# An antibody Fv against a Nocardia DUF2277 protein

A tyrosine on one of the target's helices marked the middle of the site, flanked by a glutamine and a glutamate, with a second helix and a short loop nearby. The target was a DUF2277 domain-containing protein from Nocardia, possibly a single domain of it, and the binder was an antibody Fv. Binding was never measured; every structure and outcome here came from computational prediction.

Target sequence: MRDNITLLRGLEPAATEQEIYAAALQYVRTVGGVSGLSTATKAAVDKAVTAIAAATTQLLADLPSHPTPSAADSPLRTGSD

Starting Fv: VH: EVQLVQSGAEVKKPGASVKVSCKASGYTFTYYRIYWVRQAPGQGLEWIGEINSKAGSTNFNEKFKSRATLTVDTSTSTAYLELSSLRSEDTAVYYCARGFINFYWGQGTLVTVSS VL: DIQMTQSPSSLSASVGDRVTITCKASQNVEYFLAWFQQKPGKAPKGLIYSIDSLQSGVPSRFSGSGSGTDFTLTISSLQPEDFATYYCQQLISPPYTFGQGTKVEIK

Predicted complex (target, then binder):
Amino acid sequence: MRDNITLLRGLEPAATEQEIYAAALQYVRTVGGVSGLSTATKAAVDKAVTAIAAATTQLLADLPSHPTPSAADSPLRTGSD
Amino acid sequence: EVQLVQSGAEVKKPGASVKVSCKASGYTFTYYRIYWVRQAPGQGLEWIGEINSKAGSTNFNEKFKSRATLTVDTSTSTAYLELSSLRSEDTAVYYCARGFINFYWGQGTLVTVSS
Amino acid sequence: DIQMTQSPSSLSASVGDRVTITCKASQNVEYFLAWFQQKPGKAPKGLIYSIDSLQSGVPSRFSGSGSGTDFTLTISSLQPEDFATYYCQQLISPPYTFGQGTKVEIK
């Protein structure tokens, strides 16, 4: 399983909504200790993922463009699992 | 409330170009990509391409790449699709959409190409 | 390109029936799978993103399931307003392709 929590700033082309969502979901599942989703936990997970993806989107849009070159590729772009 | 409002219907002759607008409101335009999709009469949905509304970078279905141009105007929160060298098989309803979390669609723009 | 194949192409059912629509991807799309509803003459409406996450304002009788290549949309108790065509879309890799659609008719 790839690690979706990775450097997204500086990707070319710019980070996609899919990449941001993947990172947010992994963060929420890791911190919340949620490996399987019951109906009861699903609503809380979705709400948290939505909020964190929105905040991450805002962060990446608001940070200054690239003081530092990025050599990293996105996990989603490599096609490896 | 997120809204995508598209320009009105167009009638064009073969060989012409059309430019469809999509004005976004209810969210920060530069945070989300705009997708373009079309639907020919009685047919399914076909993805045309996408534009990063902040960077202006684009990605296209190869079928359309030579004839389609996507642009944005961030000052008016408006995205544009221009399709050139129109043929009768380009007759379709053209939609703009915003995703990935909670998809929102424009109302559609009918483009009719006939001689 | 990733091909998305829906089954069935059309179905008829009665109000109150449980309706199941399937969507099969030609390669692994992970959880990047969405479902849309389209009524005649209207724009598509988002139902579900990320396999099973319900979009705001969508009734709880709609649910999604599946993983990888095989996905299901379920309507637990069909209502008259659910007469529509349903589409799946993969969002892992451009071009972001749709299934061919499933027309649901109310008997």

Numbering ran sequentially along each chain rather than by an antibody scheme. Binder residues are marked heavy or light, and all others belong to the target. Each variant was built on and compared with the baseline, the best design up to that point.

## Light E30H and F32S

Light E30H with F32S, both in CDR-L1, was predicted to destabilize the complex severely. Light Glu30 had formed a salt bridge with Arg2, and light Phe32 had rested against Gln18 and Leu76. The variant could not be placed reliably on the target. Losing either the charge or the ring might have been responsible.

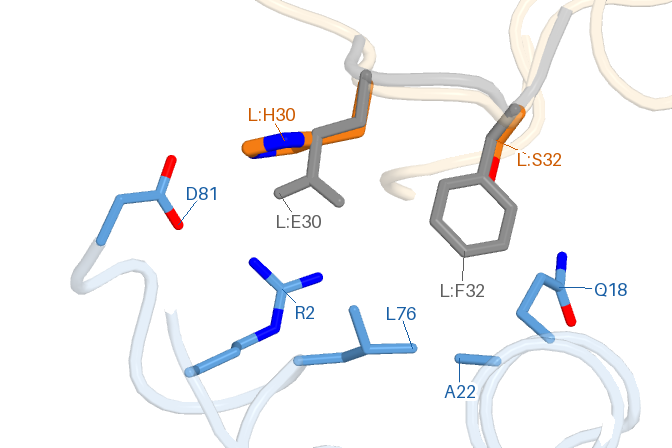
Light E30H and F32S overlaid on the baseline pose near Arg2, Gln18 and Leu76, with old side chains in gray, new ones in orange and target residues in blue. Each close-up shows one of several predicted models, with close polar atoms joined by dashes; the description keeps to bonds found in a majority of the models.

## Heavy Y31V and F100L

Heavy Y31V with F100L gave a large predicted loss. In CDR-H1, heavy Tyr31 had covered Thr57, Gln58 and Ala61. In CDR-H3, heavy Phe100 had lain against Gln18 and Tyr21, with its backbone hydrogen-bonded to Glu17. Both rings became smaller aliphatic groups, perhaps leaving too little contact surface, and no dependable binding mode emerged.

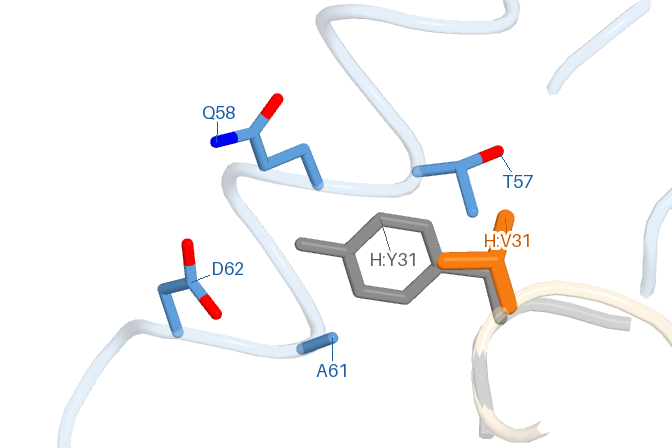
Heavy Y31V overlaid on the baseline pose beside Thr57, Gln58 and Ala61.

## Light F32R

The light F32R variant was expected to be a much weaker binder. Its position on the target was uncertain, so no new contacts could be assigned. This mutation alone was enough for a large loss, suggesting that the patch at Gln18 and Leu76 suited a flat, nonpolar ring better than a flexible, charged side chain.

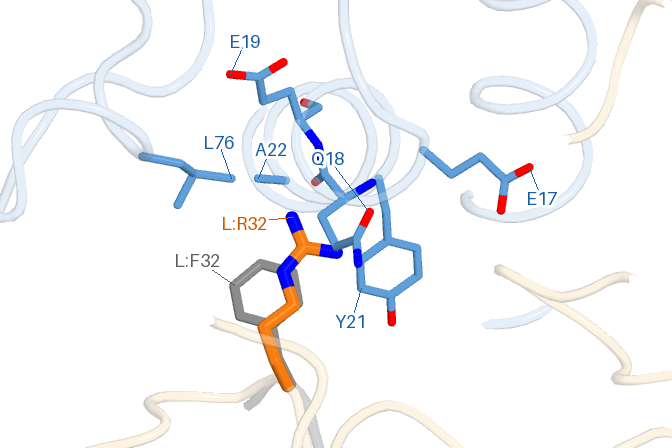
Light F32R overlaid on the baseline pose near Gln18 and Leu76.

## Light N28P

Light N28P was a predicted loss. Neither residue at this CDR-L1 position touched the target consistently, and the only change was an added contact between heavy Phe100 and Glu17. The contacts did not explain the result, though proline may have constrained the loop carrying light residues 30 to 32.

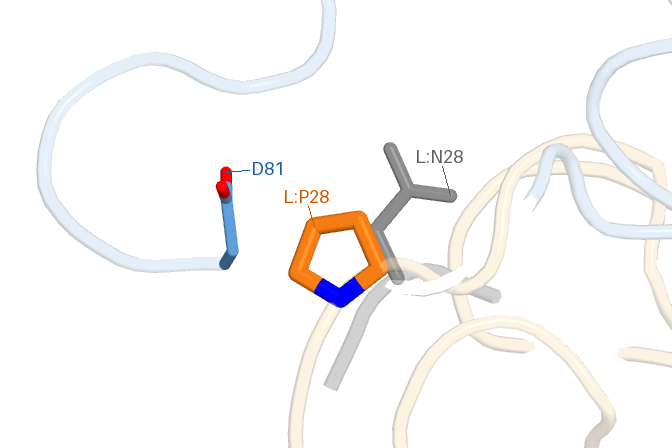
Light N28P shown with Asp81.

## Heavy R33Y

Heavy R33Y, in CDR-H1, left predicted stability about unchanged. The arginine had hydrogen-bonded to the Ala14 backbone and lain against Thr16. Tyrosine bonded to the Ala15 backbone instead, contacted Thr16, Glu17 and Ile20, and kept the main-chain bond to Glu17.

The Fv also shifted. Heavy Tyr35 gained a hydrogen bond to Glu17, heavy Lys54 traded its bond to Ala61 for a salt bridge with Asp62, and heavy Tyr31 left Thr57 and Ala61 for Ala54. These exchanges apparently balanced, and the starting design remained the baseline.

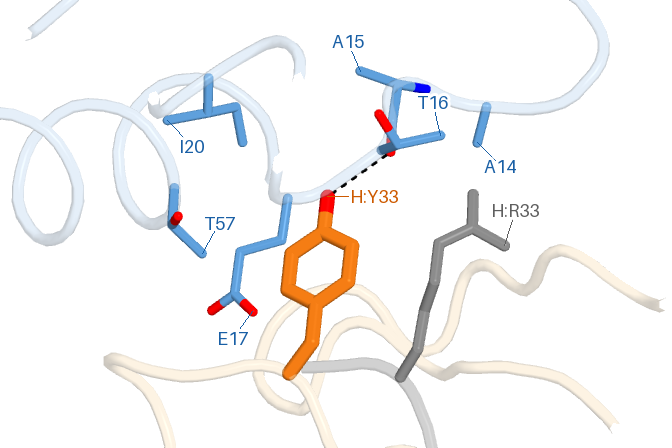
Heavy R33Y beside Ala14, Ala15, Thr16, Glu17 and Ile20.

## Heavy R33Q and N52H

Together, heavy R33Q and N52H were predicted to stabilize the complex. Glutamine gave up the hydrogen bonds of heavy Arg33 and only grazed Thr16 and Glu17. In CDR-H2, however, heavy His52 settled against Ala14, which the asparagine had hardly reached, and heavy Ser57 gained contact with Pro13. A closer fit to this target loop may have outweighed the lost bonds, although neither mutation was tested alone. Both entered the baseline.

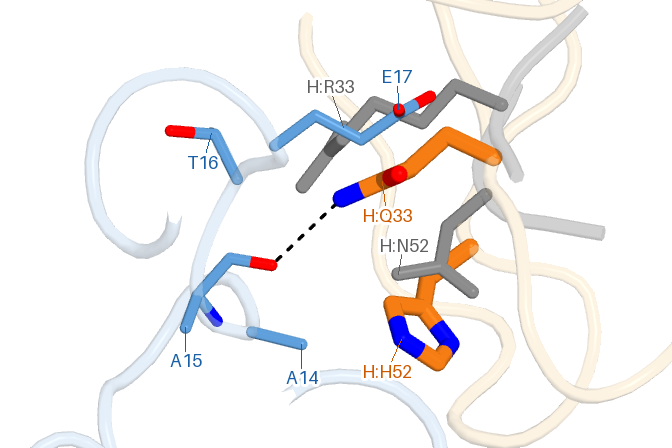
Heavy R33Q and N52H alongside Ala14, Ala15, Thr16 and Glu17.

## Heavy F100L

On its own, heavy F100L was expected to make a weaker binder. Leucine kept the backbone bond to Glu17 and still touched Glu17, Gln18 and Tyr21. Around it, heavy Gln33 gained hydrogen bonds to Glu17, but heavy Tyr32 lost Glu17 and Thr57, and light Tyr49 lost Tyr21. An aromatic ring probably filled this space better and supported its neighbors.

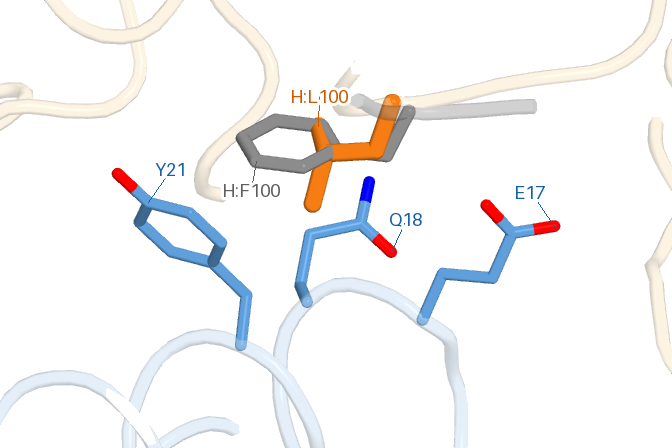
Heavy F100L against Glu17, Gln18 and Tyr21.

## Heavy T58N and light Y49P

A large predicted loss followed heavy T58N with light Y49P. Heavy position 58, in CDR-H2, made no lasting contact before or after. Light Tyr49, a framework residue just before CDR-L2, had leaned on Tyr21, and proline did not. Light Ser53 also lost its hydrogen bond to Lys42, while light Asp52 and heavy Gln33 gained bonds to Lys42 and Glu17, respectively. A disturbed CDR-L2 was a plausible cause, but the mutations were not separated.

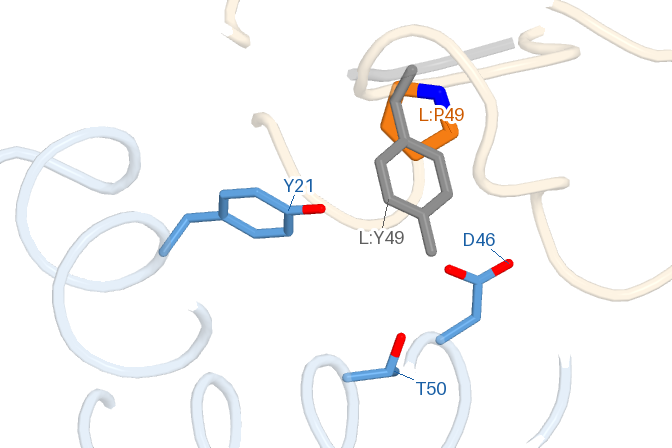
Light Y49P near Tyr21, Asp46 and Thr50.

## Heavy F29N

Heavy F29N brought a predicted gain. The CDR-H1 phenylalanine had made no consistent target contact, whereas asparagine hydrogen-bonded to Gln58 and sat against Gln58 and Ala61. Heavy Tyr31 left Gln58 and Asp62 to meet Ala15, Ile20 and Leu60, and heavy Tyr32 lost Thr57. The small amide seemed to give Gln58 a polar partner while letting heavy Tyr31 reach a more hydrophobic patch. This variant became the baseline.

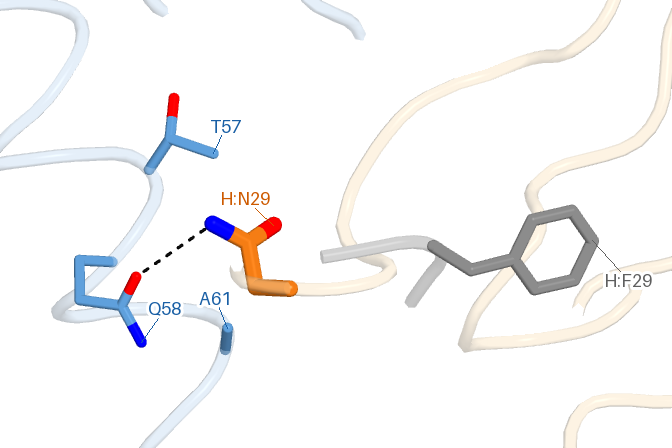
Heavy F29N near Thr57, Gln58 and Ala61, with the earlier binder overlaid on the variant's pose.

## Heavy F100W

Heavy F100W was predicted to be about neutral and was not kept. Tryptophan lay against Gln18 and Tyr21 as phenylalanine had, though heavy Tyr31 lost Ala15. Taken with the leucine result, this suggested a preference for an aromatic side chain, with no benefit from a larger one.

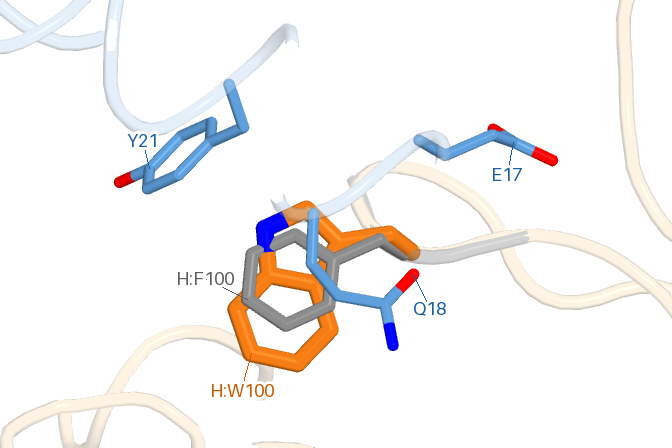
Heavy F100W beside Glu17, Gln18 and Tyr21.

## Heavy Q33N

The heavy Q33N variant was expected to bind about as well as the baseline. Glutamine had by then been contacting Thr16 and hydrogen-bonding to the Glu17 backbone, while the shorter asparagine only brushed Ala15, Thr16 and Glu17. Heavy Tyr31 lost Ala15, and heavy Tyr35 lost a bond to Gln18. These contacts appeared to count for little, and glutamine stayed.

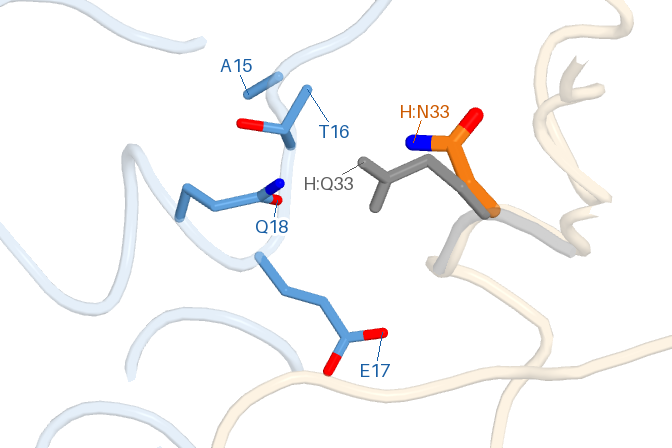
Heavy Q33N near Ala15, Thr16, Glu17 and Gln18.

## Heavy S57H and light Y49L

Combining heavy S57H with light Y49L was predicted to destabilize the complex greatly. In CDR-H2, histidine kept the serine's contact with Pro13 and bond to the Ala14 backbone, adding packing on Glu12 and Ala14 and a hydrogen bond to Glu12. Light Leu49, however, lost touch with Tyr21. As with proline there, light Ser53 lost its bond to Lys42 and the light Asp52 backbone gained one. The repeated pattern pointed toward light Tyr49, without isolating it.

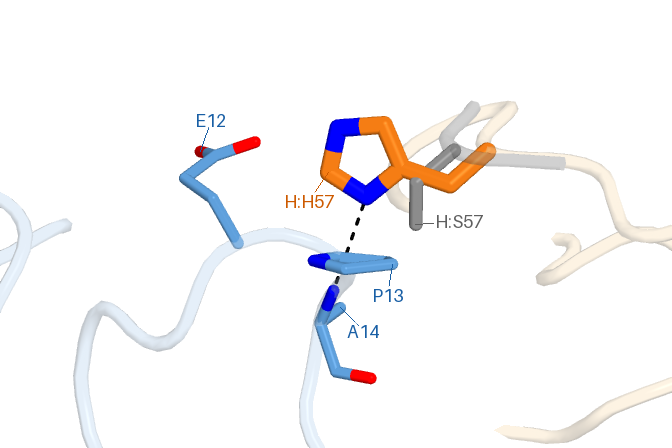
Heavy S57H beside Glu12, Pro13 and Ala14.

## Heavy S57L and light S50L

Heavy S57L with light S50L was expected to yield a far weaker binder. Heavy Ser57 had hydrogen-bonded to the Ala14 backbone, and light Ser50, in CDR-L2, had both touched and hydrogen-bonded to Tyr21. With bulkier, nonpolar leucines in place of both serines, the model found no convincing placement for the Fv.

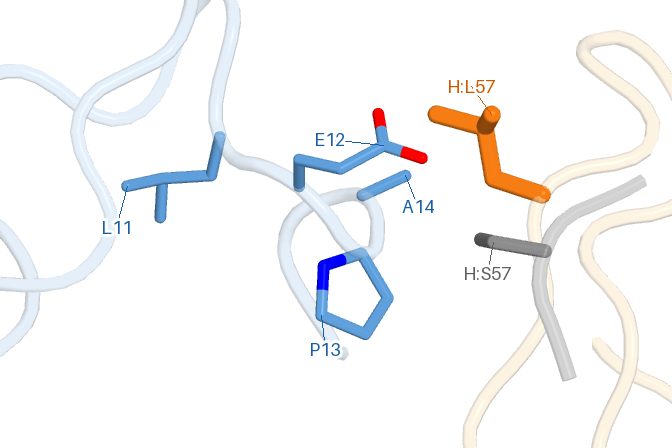
Heavy S57L near Glu12, Pro13 and Ala14.

## Light S50L

Light S50L alone also produced a large predicted loss. Leucine still touched Tyr21 but could not hydrogen-bond to it. Light Tyr49 lost Tyr21, light Ser53 lost its bond to Asp46, and heavy Ile101 lost Thr50, with only a contact between heavy Phe100 and Glu17 gained. The position seemed to need a small polar residue, and this mutation could account for much of the preceding pair's loss.

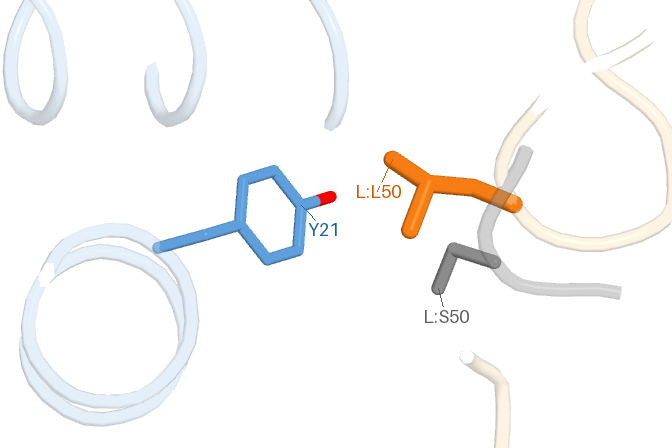
Light S50L against Tyr21.

## Heavy G99Y and I101Q

In CDR-H3, heavy G99Y with I101Q was predicted to destabilize the complex sharply. Heavy Gly99 had just skimmed Glu17, while heavy Ile101 had made contact with Tyr21 and Thr50. No trustworthy arrangement of the complex was obtained. Tyrosine may have crowded the loop, glutamine may have spoiled a nonpolar contact, or both.

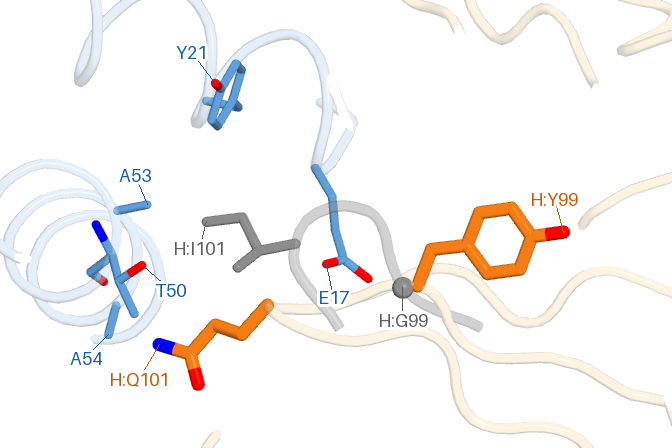
Heavy G99Y and I101Q overlaid on the baseline pose near Glu17, Tyr21 and Thr50.

## Heavy Y35F

Heavy Y35F, in CDR-H1, gave no clear predicted gain or loss and was not adopted. Removing the hydroxyl ended the hydrogen bond to Gln18 and left no regular target contact. That bond seemed dispensable, perhaps because light Tyr96 and the light Leu91 backbone also bonded to Gln18.

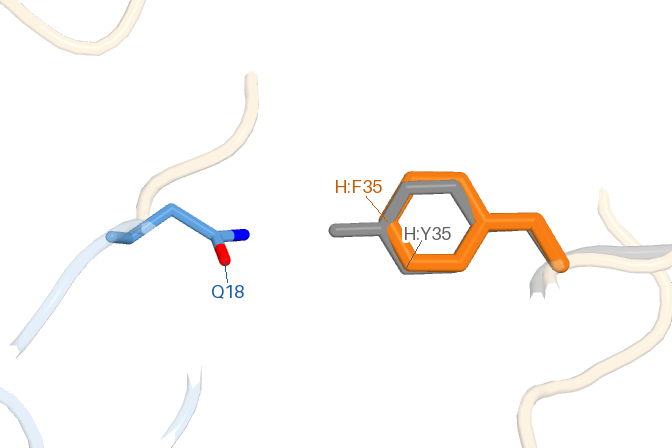
Heavy Y35F beside Gln18.

## The final design

The best design carried heavy F29N, R33Q and N52H, with the light chain unchanged. Its interface was modelled with confidence, and it was expected to be a much stronger binder than the starting Fv.

Final Fv: VH: EVQLVQSGAEVKKPGASVKVSCKASGYTNTYYQIYWVRQAPGQGLEWIGEIHSKAGSTNFNEKFKSRATLTVDTSTSTAYLELSSLRSEDTAVYYCARGFINFYWGQGTLVTVSS VL: DIQMTQSPSSLSASVGDRVTITCKASQNVEYFLAWFQQKPGKAPKGLIYSIDSLQSGVPSRFSGSGSGTDFTLTISSLQPEDFATYYCQQLISPPYTFGQGTKVEIK

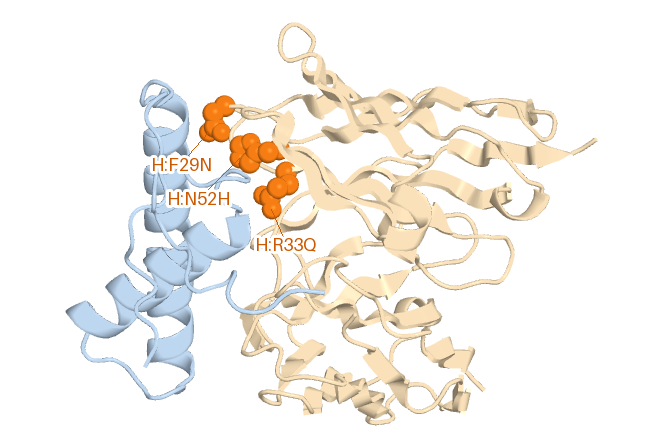
The whole final complex, with the target in pale blue, the binder in pale orange and side chains that differ from the start as orange spheres.

## What the target wanted

The predictions favored a close fit around Tyr21 and Gln18: an aromatic at heavy 100, a small hydrogen-bonding serine at light 50, and phenylalanine at light 32 reaching Leu76. Light Tyr49 and heavy Ile101 also looked worth keeping, though they were changed only in pairs.

On the heavy side, the predictions favored asparagine at position 29 facing Gln58, with heavy Tyr31 on the patch around Ile20 and Leu60. Heavy His52 against Ala14 was favored in combination with heavy Gln33. Heavy 33 tolerated varied side chains, and heavy 35 did not need its hydroxyl. Salt bridges from light Glu30 to Arg2, light Asp52 to Lys42 and heavy Arg98 to Glu17 were present in the final model, but none was tested individually.

The predictions argued against leucine at light 50 or heavy 100, arginine at light 32 and proline at light 28. Added contacts in one place were not enough when the residues surrounding Tyr21 lost theirs.